Scientist: The target is pyridoxamine 5'-phosphate oxidase from Actinomycetes, possibly just one domain: MTDAVRGFLKSIPAMTGVAPDIDPEAFPDDPVTAFLQWLRAAVDAEVPEPHVVNLSTVDVDGVPDARPLVVKDVDERGWAFSSTKSSRKGSQLTDRSAAAMTFWWPAQVRAVRIRGEVVEAARAESLQDLSSRAPQAQASVDSADWTLWWLQPDRVEFWQGSPDRHHHRIIYTRDQQTEHGQQSQSAWTRHAHRTEVS

The starting binder is a nanobody: EVQLVESGGRLVRTGGSLRLSCAASGDTSNVFLMGWFRQAPGKEREVVAEILTRTGVTWHADFVKGRFTISRDNAKNTVYLQMNSLKPEDTAVYYCAAAAYSGRPGYYSHWGQGTQVTVSS

In silico complex, binder last:
Amino acid sequence: MTDAVRGFLKSIPAMTGVAPDIDPEAFPDDPVTAFLQWLRAAVDAEVPEPHVVNLSTVDVDGVPDARPLVVKDVDERGWAFSSTKSSRKGSQLTDRSAAAMTFWWPAQVRAVRIRGEVVEAARAESLQDLSSRAPQAQASVDSADWTLWWLQPDRVEFWQGSPDRHHHRIIYTRDQQTEHGQQSQSAWTRHAHRTEVS
Amino acid sequence: EVQLVESGGRLVRTGGSLRLSCAASGDTSNVFLMGWFRQAPGKEREVVAEILTRTGVTWHADFVKGRFTISRDNAKNTVYLQMNSLKPEDTAVYYCAAAAYSGRPGYYSHWGQGTQVTVSS
């Protein structure tokens, strides 16, 4: 049984996609612009549902949980998603705001990892998101419970597999310095390197 | 920079009506959300109503639902709060606020000076 399962897993083709040309020095200054460029490339490469992400959350006991969901918007504020606030993920985010997102785009041998804090959007934004859903989906929820959330990133990593097994990593980390008397517009430090590990 | 100027606050009797106005000027191109807040003496500031500037989608707090209505005149960059069936509990300084894309999500970065609404019993 165990040997048969290992043999079956080894037989599944991996990294069968075609990695695009990549120039780490040409990456944008901010990770949202970089993400949108990669998302468009994933769409062009016909990656199925490239805007579906695995959202990871942490429950009150410190135990991780995760589920796929649709990213609803992306801008300088971060990555948006929606749920009912009373759901398991909504309750977890109310108790522990730390979360992560992982995208996997196998046609291009690409992944994106995002970490940060989640905040609730304004109620009008949540209602606008609800109103954009199909009528049946709108009717299935209490509008007061429907909630748009923003993952505010503090780290974003772009990963691309390479045939030489030295994979590309371009990592943005948010500067944590607070300017005197005012929260500054976020600045990002970008660095790139190549590693054999995932 | 965005500047917000409220007007229309005054003394009214219980059951009365009042309309507040908030004129936005300056560089409003990045403003995506405007709202009305209020602060009664000794209480925290609280959101009353919100409107998305591009779609017109609105939200109203439960304590004013059915009585207050936020609206916007896009041509004048002016947001209104129609206040009906006023109660003494509605007595507060009312503030207009705006959020811009350059700010944090859910963060209102621009505020008016406030207008006093007093509802007498």
């Amino acid at each position: 049984m165990t040997d048969a399962v290992r043999g079956f897993l080894k037989s599944i083709p991996a990294m069968t996609g075609v990695a695009p040309d990549i120039d780490p020095e040409a990456f944008p200054d901010d990770p949202v612009t970089a993400f949108l460029q990669w998302l468009r490339a994933a769409v062009d490469a016909e990656v199925p549902e490239p805007h579906v992400v695995n959202l990871s959350t942490v429950d009150v006991d410190g135990v991780p949980d995760a589920r796929p969901l649709v990213v609803k918007d992306v801008d300088e504020r971060g990555w948006a998603f929606s749920s009912t606030k009373s759901s398991r993920k909504g309750s977890q985010l109310t108790d522990r705001s730390a979360a992560a997102m992982t995208f996997w785009w196998p046609a291009q041998v690409r992944a994106v990892r995002i970490r940060g804090e989640v905040v609730e959007a304004a109620r009008a934004e949540s209602l606008q998101d609800l109103s954009s859903r199909a009528p049946q989906a709108q009717a299935s929820v209490d509008s007061a419970d429907w909630t748009l959330w923003w993952l505010q990133p503090d780290r974003v990593e772009f990963w691309q597999g390479s045939p030489d097994r030295h994979h590309h990593r371009i990592i943005y980390t948010r500067d944590q310095q607070t300017e005197h008397g005012q929260q500054s517009q976020s600045a990002w430090t970008r660095h790139a390197h190549r590693t054999e590990v995932s | 920079e965005v500047q917000l100027v409220e007007s229309g606050g005054r003394l009214v009797r219980t059951g009365g009506s009042l309309r507040l106005s908030c004129a936005a000027s300056g560089d409003t191109s990045n403003v995506f959300l405007m709202g009305w807040f209020r602060q009664a003496p000794g209480k925290e500031r609280e959101v009353v109503a919100e409107i998305l500037t591009r779609t017109g989608v609105t939200w109203h707090a439960d304590f004013v639902k059915g009585r207050f209505t936020i609206s916007r005149d896009n041509a004048k960059n002016t947001v209104y709060l129609q206040m009906n069936s006023l109660k003494p509990e509605d007595t507060a300084v009312y503030y207009c606020a705006a959020a811009a894309y350059s700010g944090r999500p859910g963060y209102y970065s621009h505020w008016g000076q406030g207008t006093q609404v007093t509802v007498s019993s």

Where does it sit?

Colleague: Against a target helix bearing R123, A124, E125, L127 and Q128, and against neighbouring strands and loops. Both chains are numbered sequentially, without an antibody scheme. However plausible, these structures and binding effects are computed, not measured.

Scientist: Take S102T+P105L in the binder's CDR3. S102 grazes target E76 and Q185, while P105 rests on target R77, W150 and Q152. Does this design hold on more tightly?

Colleague: Seemingly not; its predicted grip stays similar, so the start remains our template, the design each new substitution builds on. T102 has no lasting contact, and L105 keeps only target R77. Binder F32 leaves target E125, but binder Y107 gains a hydrogen bond to the target's E120 backbone, perhaps offsetting the losses.

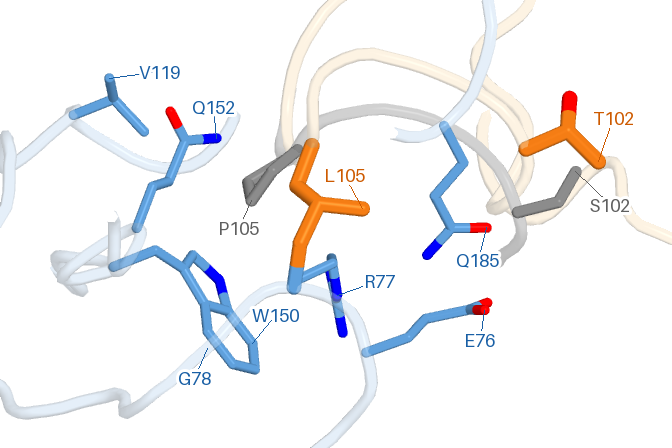
S102T+P105L near target E76, R77, W150 and Q152, with old side chains gray, new ones orange and target residues blue. The close-ups each come from a single predicted structure, whose polar contacts are dashed; the text goes by what most predictions agree on, which may be fewer bonds.

Scientist: W59 in CDR2 lies against target R123, A124 and L127. Would you expect W59L to destabilise the complex?

Colleague: Yes, the prediction is a greatly destabilised complex. No reliable pose emerges. Leucine probably cannot cover this stretch of helix as a broad aromatic ring does.

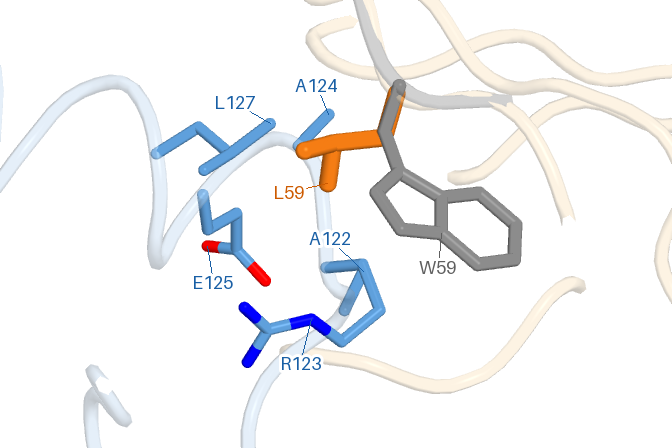
W59L laid onto the template's pose, beside target R123, A124 and L127.

Scientist: E50 in CDR2 hydrogen-bonds to the backbone of target R123 and A124. Your verdict on E50Y: tighter, looser or the same?

Colleague: Predicted to be far looser, with its placement uncertain. A carboxylate suits the exposed backbone NH groups at the start of a helix, and bulky, neutral tyrosine probably cannot reproduce that arrangement.

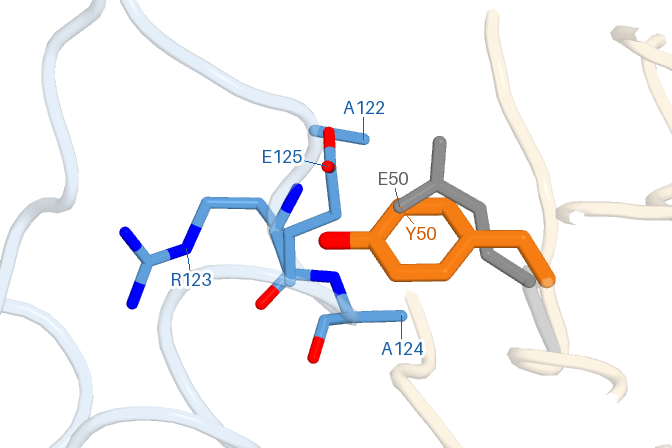
E50Y superimposed on the template's pose, near target A122 through E125.

Scientist: T58 in CDR2 brushes target L127, and R104 in CDR3 brushes target R77 and Q152. I'm deciding whether to order T58V+R104L. Does it bind better or worse?

Colleague: Neither; computed binding is about the same, and the template stays. V58 still skims target L127, while L104 settles against target S184. Both positions seem peripheral enough to tolerate these changes.

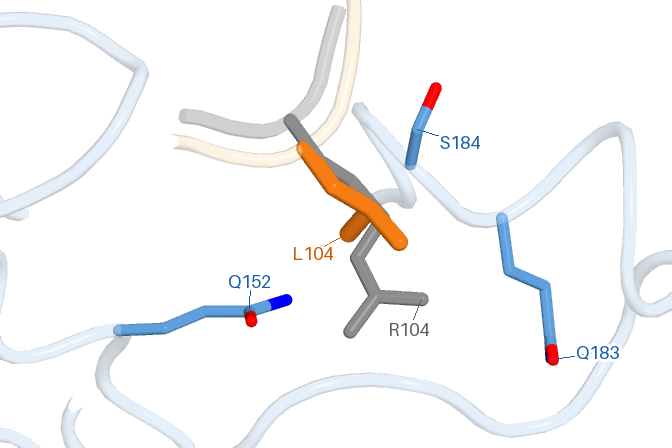
R104L with target Q152, Q183 and S184.

Scientist: G103 in CDR3 only just reaches target R77. True or false: G103K would favor binding.

Colleague: False; predicted binding is essentially unaffected, so it isn't kept. K103 has the same faint contact, suggesting that its long, charged side chain finds no useful partner.

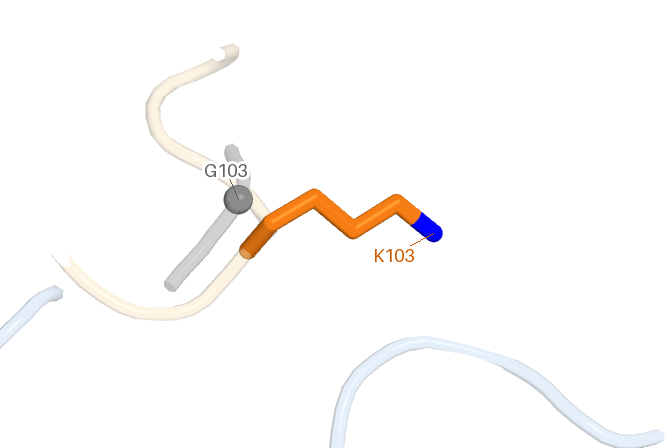
G103K, with no target residue close enough to draw.

Scientist: Now S102R+G103Y. Binder S102 lightly touches target E76 and Q185, as G103 does target R77. Does this design grip more tightly?

Colleague: Seemingly yes; predicted binding improves, and it becomes the template. R102 grazes target E76, Q183 and Q185, and Y103 grazes target R77 and Q182. Charge attraction or extra loop coverage might help, but such light contacts don't settle why, or which substitution matters.

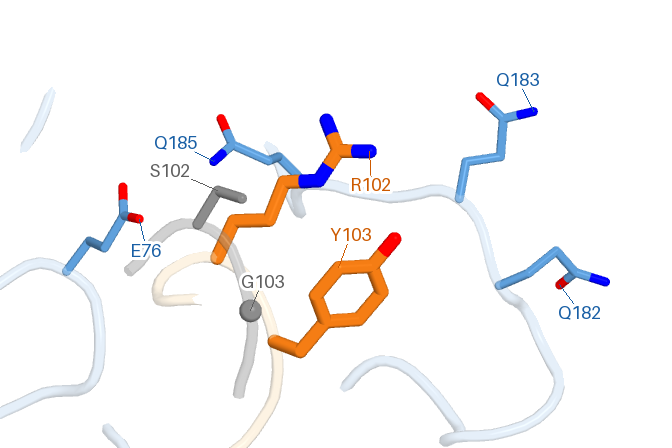
S102R+G103Y beside target E76, Q182, Q183 and Q185.

Scientist: In CDR2, V57 leans on target Q128, and W59 covers target R123, A124 and L127. Would V57M+W59Q destabilise the complex?

Colleague: Yes, it is expected to be severely destabilised, and no trustworthy pose appears. Losing the aromatic ring is a plausible cause, as with W59L, though methionine may contribute.

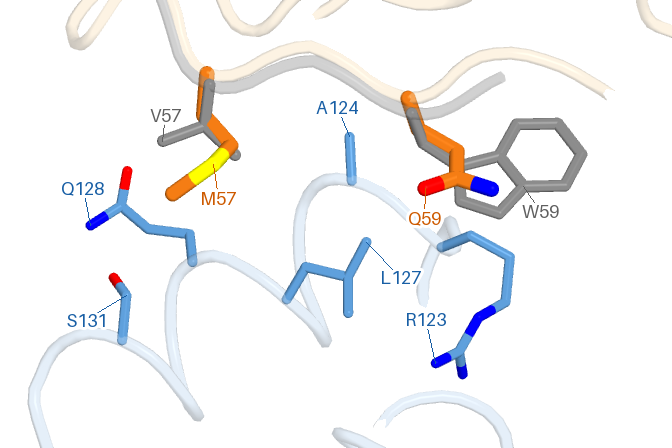
V57M+W59Q near target R123, A124, L127 and Q128.

Scientist: Binder E50 bonds to the backbone of target R123 and A124, while binder R104 now skims target V119 and Q152. Is E50R+R104F tighter, looser or the same?

Colleague: Much looser in the prediction, without a dependable pose. Arginine would point hydrogen-bond donors at backbone groups that need an acceptor. That reading fits E50Y, although R104F's share is unknown.

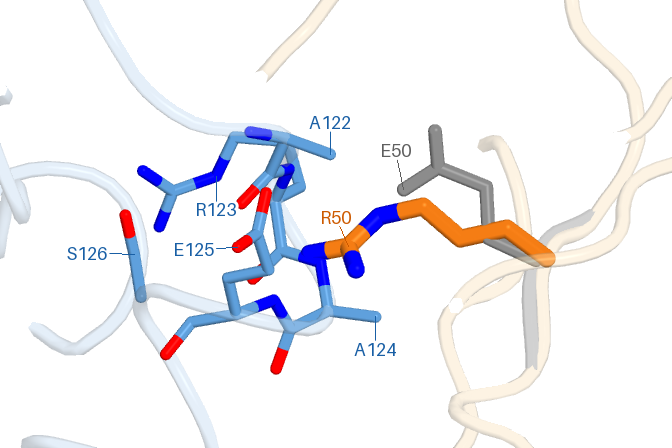
E50R laid onto the template's pose, alongside target A122 through S126.

Scientist: Suppose I order W59Y, changing the ring that lies on target R123, A124 and L127. Better or worse than the template?

Colleague: Better; modelled binding improves, and Y59 is carried forward. It touches the same three residues, so the contacts alone don't explain the gain. Tyrosine keeps the flat aromatic face that leucine and glutamine lack, and may fit more comfortably than tryptophan.

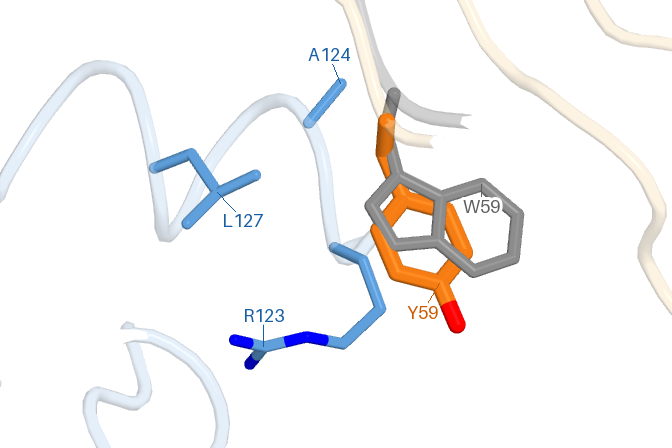
W59Y against target R123, A124 and L127.

Scientist: L52 in CDR2 nestles against target A124, E125 and Q128. True or false: L52H would favor binding.

Colleague: False; it is predicted to disfavor binding strongly. Its contacts can't be assigned with confidence. A rigid, polar ring probably fits poorly where leucine meets alanine and the carbon stems of the neighbouring side chains.

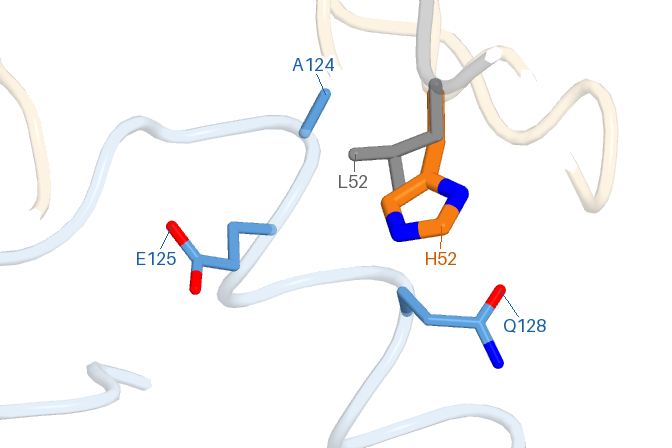
L52H with target A124, E125 and Q128.

Scientist: F32 in CDR1 rests on target E125, and T55 in CDR2 both touches and hydrogen-bonds to target Q128. Does F32L+T55F hold on more tightly?

Colleague: Seemingly not; its computed grip loosens sharply, leaving no convincing pose. F55 cannot supply threonine's hydroxyl, and L32 lacks an aromatic face. Either loss could be responsible.

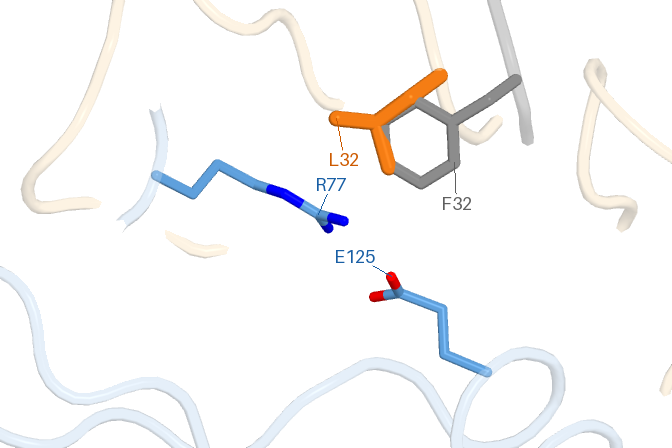
F32L near target R77 and E125.

Scientist: In CDR3, R102 brushes target E76, Q182 and Q183, and R104 brushes target V119 and Q152. Would you expect R102S+R104M to destabilise the complex?

Colleague: Yes, predicted stability drops, so the template stands. S102 grazes target E76 and Q185, M104 lies against target Q152, and binder P105 loses its contact with target V119. That loss, or removing two positive charges near an acidic target loop, may be the cost.

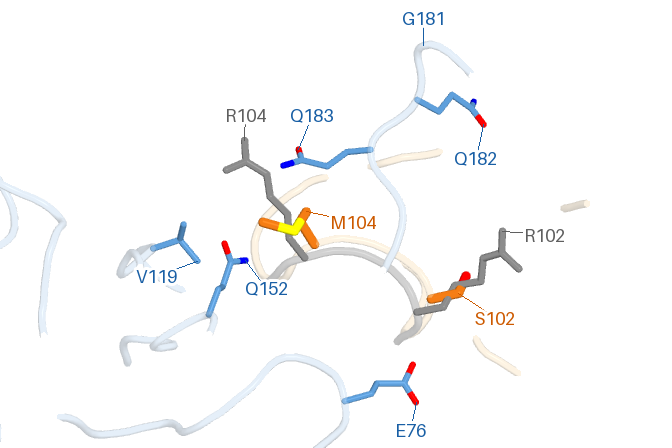
R102S+R104M among target E76, V119, Q152, Q182 and Q183.

Scientist: And your verdict on F32Y+R102S? Binder F32 sits against target E125, and R102 has those faint contacts with target E76, Q182 and Q183.

Colleague: Tighter, by prediction, making this the new template. Y32 lies against target R77 and E125, S102 skims target E76, Q183 and Q185, and binder Y101 gains contact with target D75. Tyrosine's hydroxyl may suit its charged neighbours, but neither substitution appears alone, so the credit stays with the pair.

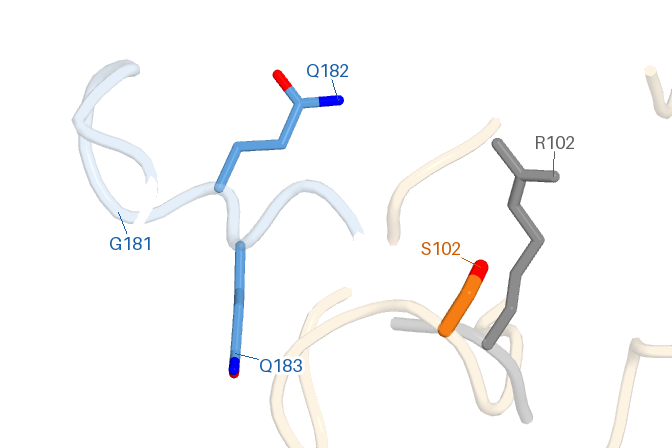
R102S beside target G181, Q182 and Q183.

Scientist: Binder Y59 covers target R123, A124 and L127, while Y107 in CDR3 just reaches target G181 and Q182. If I order Y59E+Y107T, is binding better or worse?

Colleague: Far worse; predicted binding falls steeply. E59 keeps only target L127, and T107 has no persistent contact. New contacts from binder E50 to target A124 and binder S102 to target Q185 don't compensate. Reduced helix coverage is a likely cause, though Y107T may also matter.

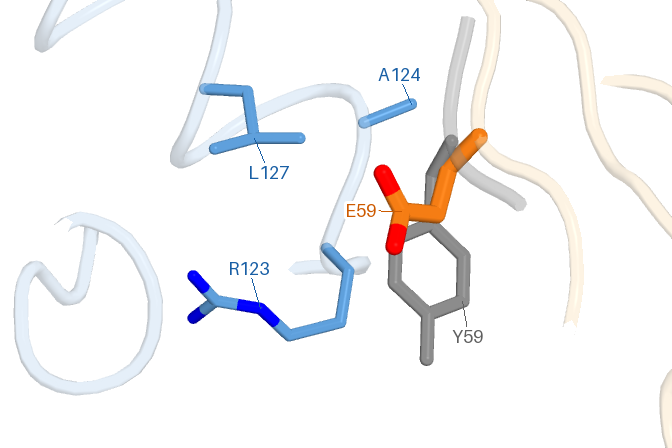
Y59E with target R123, A124 and L127.

Scientist: Binder Y32 rests against target R77 and E125. True or false: Y32W would favor binding.

Colleague: False; it is expected to disfavor binding greatly. W32 keeps both partners, but binder Y103 no longer rests on target Q182. The larger ring may shift the binder, although the contacts hardly explain so large a drop.

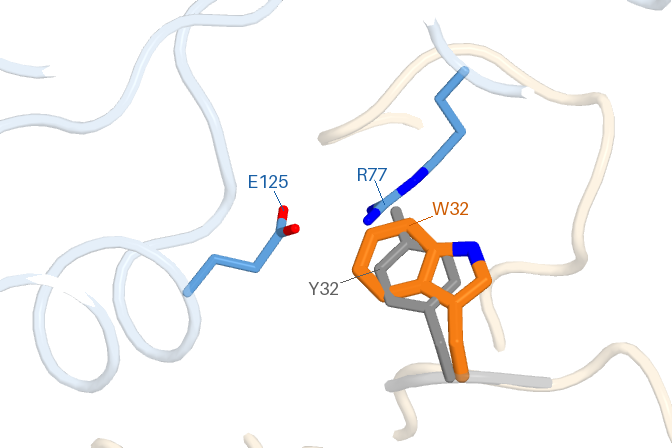
Y32W near target R77 and E125.

Scientist: Which design comes out best overall?

Colleague: The one carrying F32Y+W59Y+G103Y, with position 102 back to serine: EVQLVESGGRLVRTGGSLRLSCAASGDTSNVYLMGWFRQAPGKEREVVAEILTRTGVTYHADFVKGRFTISRDNAKNTVYLQMNSLKPEDTAVYYCAAAAYSYRPGYYSHWGQGTQVTVSS

It is predicted to bind far better than the start, with moderate confidence in its modelled interface.

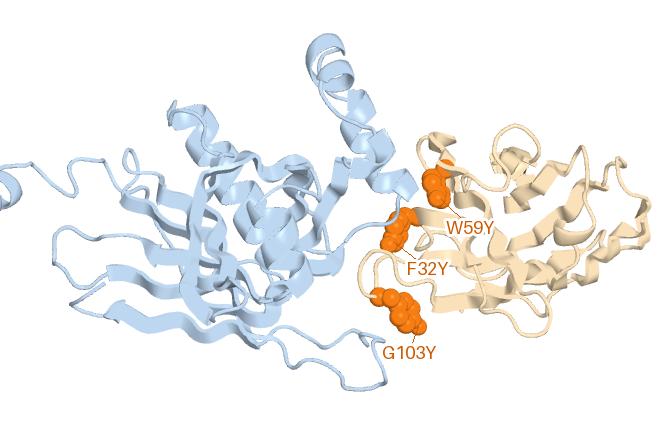
The whole final complex, with the target pale blue, the binder pale orange and side chains differing from the start as orange spheres.

Scientist: So what does this target want from a binder?

Colleague: The predictions favor a CDR2 closely matched to the target helix. That means a carboxylate at binder position 50 for the backbone hydrogen bonds, a nonpolar leucine at 52, and an aromatic ring at 59, preferably tyrosine. Binder T55 and V57 meet target Q128, though their individual importance is unresolved.

Around that core, the favored design places binder Y32 against target R77 and E125, Y101 along target D75 through R77, Y103 on target Q182, and P105 across target R77, V119, W150 and Q152. Binder positions 58 and 102 through 105 look more tolerant, although R102S+R104M carries a cost. The predictions argue against replacing the acid at 50, putting histidine at 52, losing the ring at 59, or enlarging 32 to tryptophan.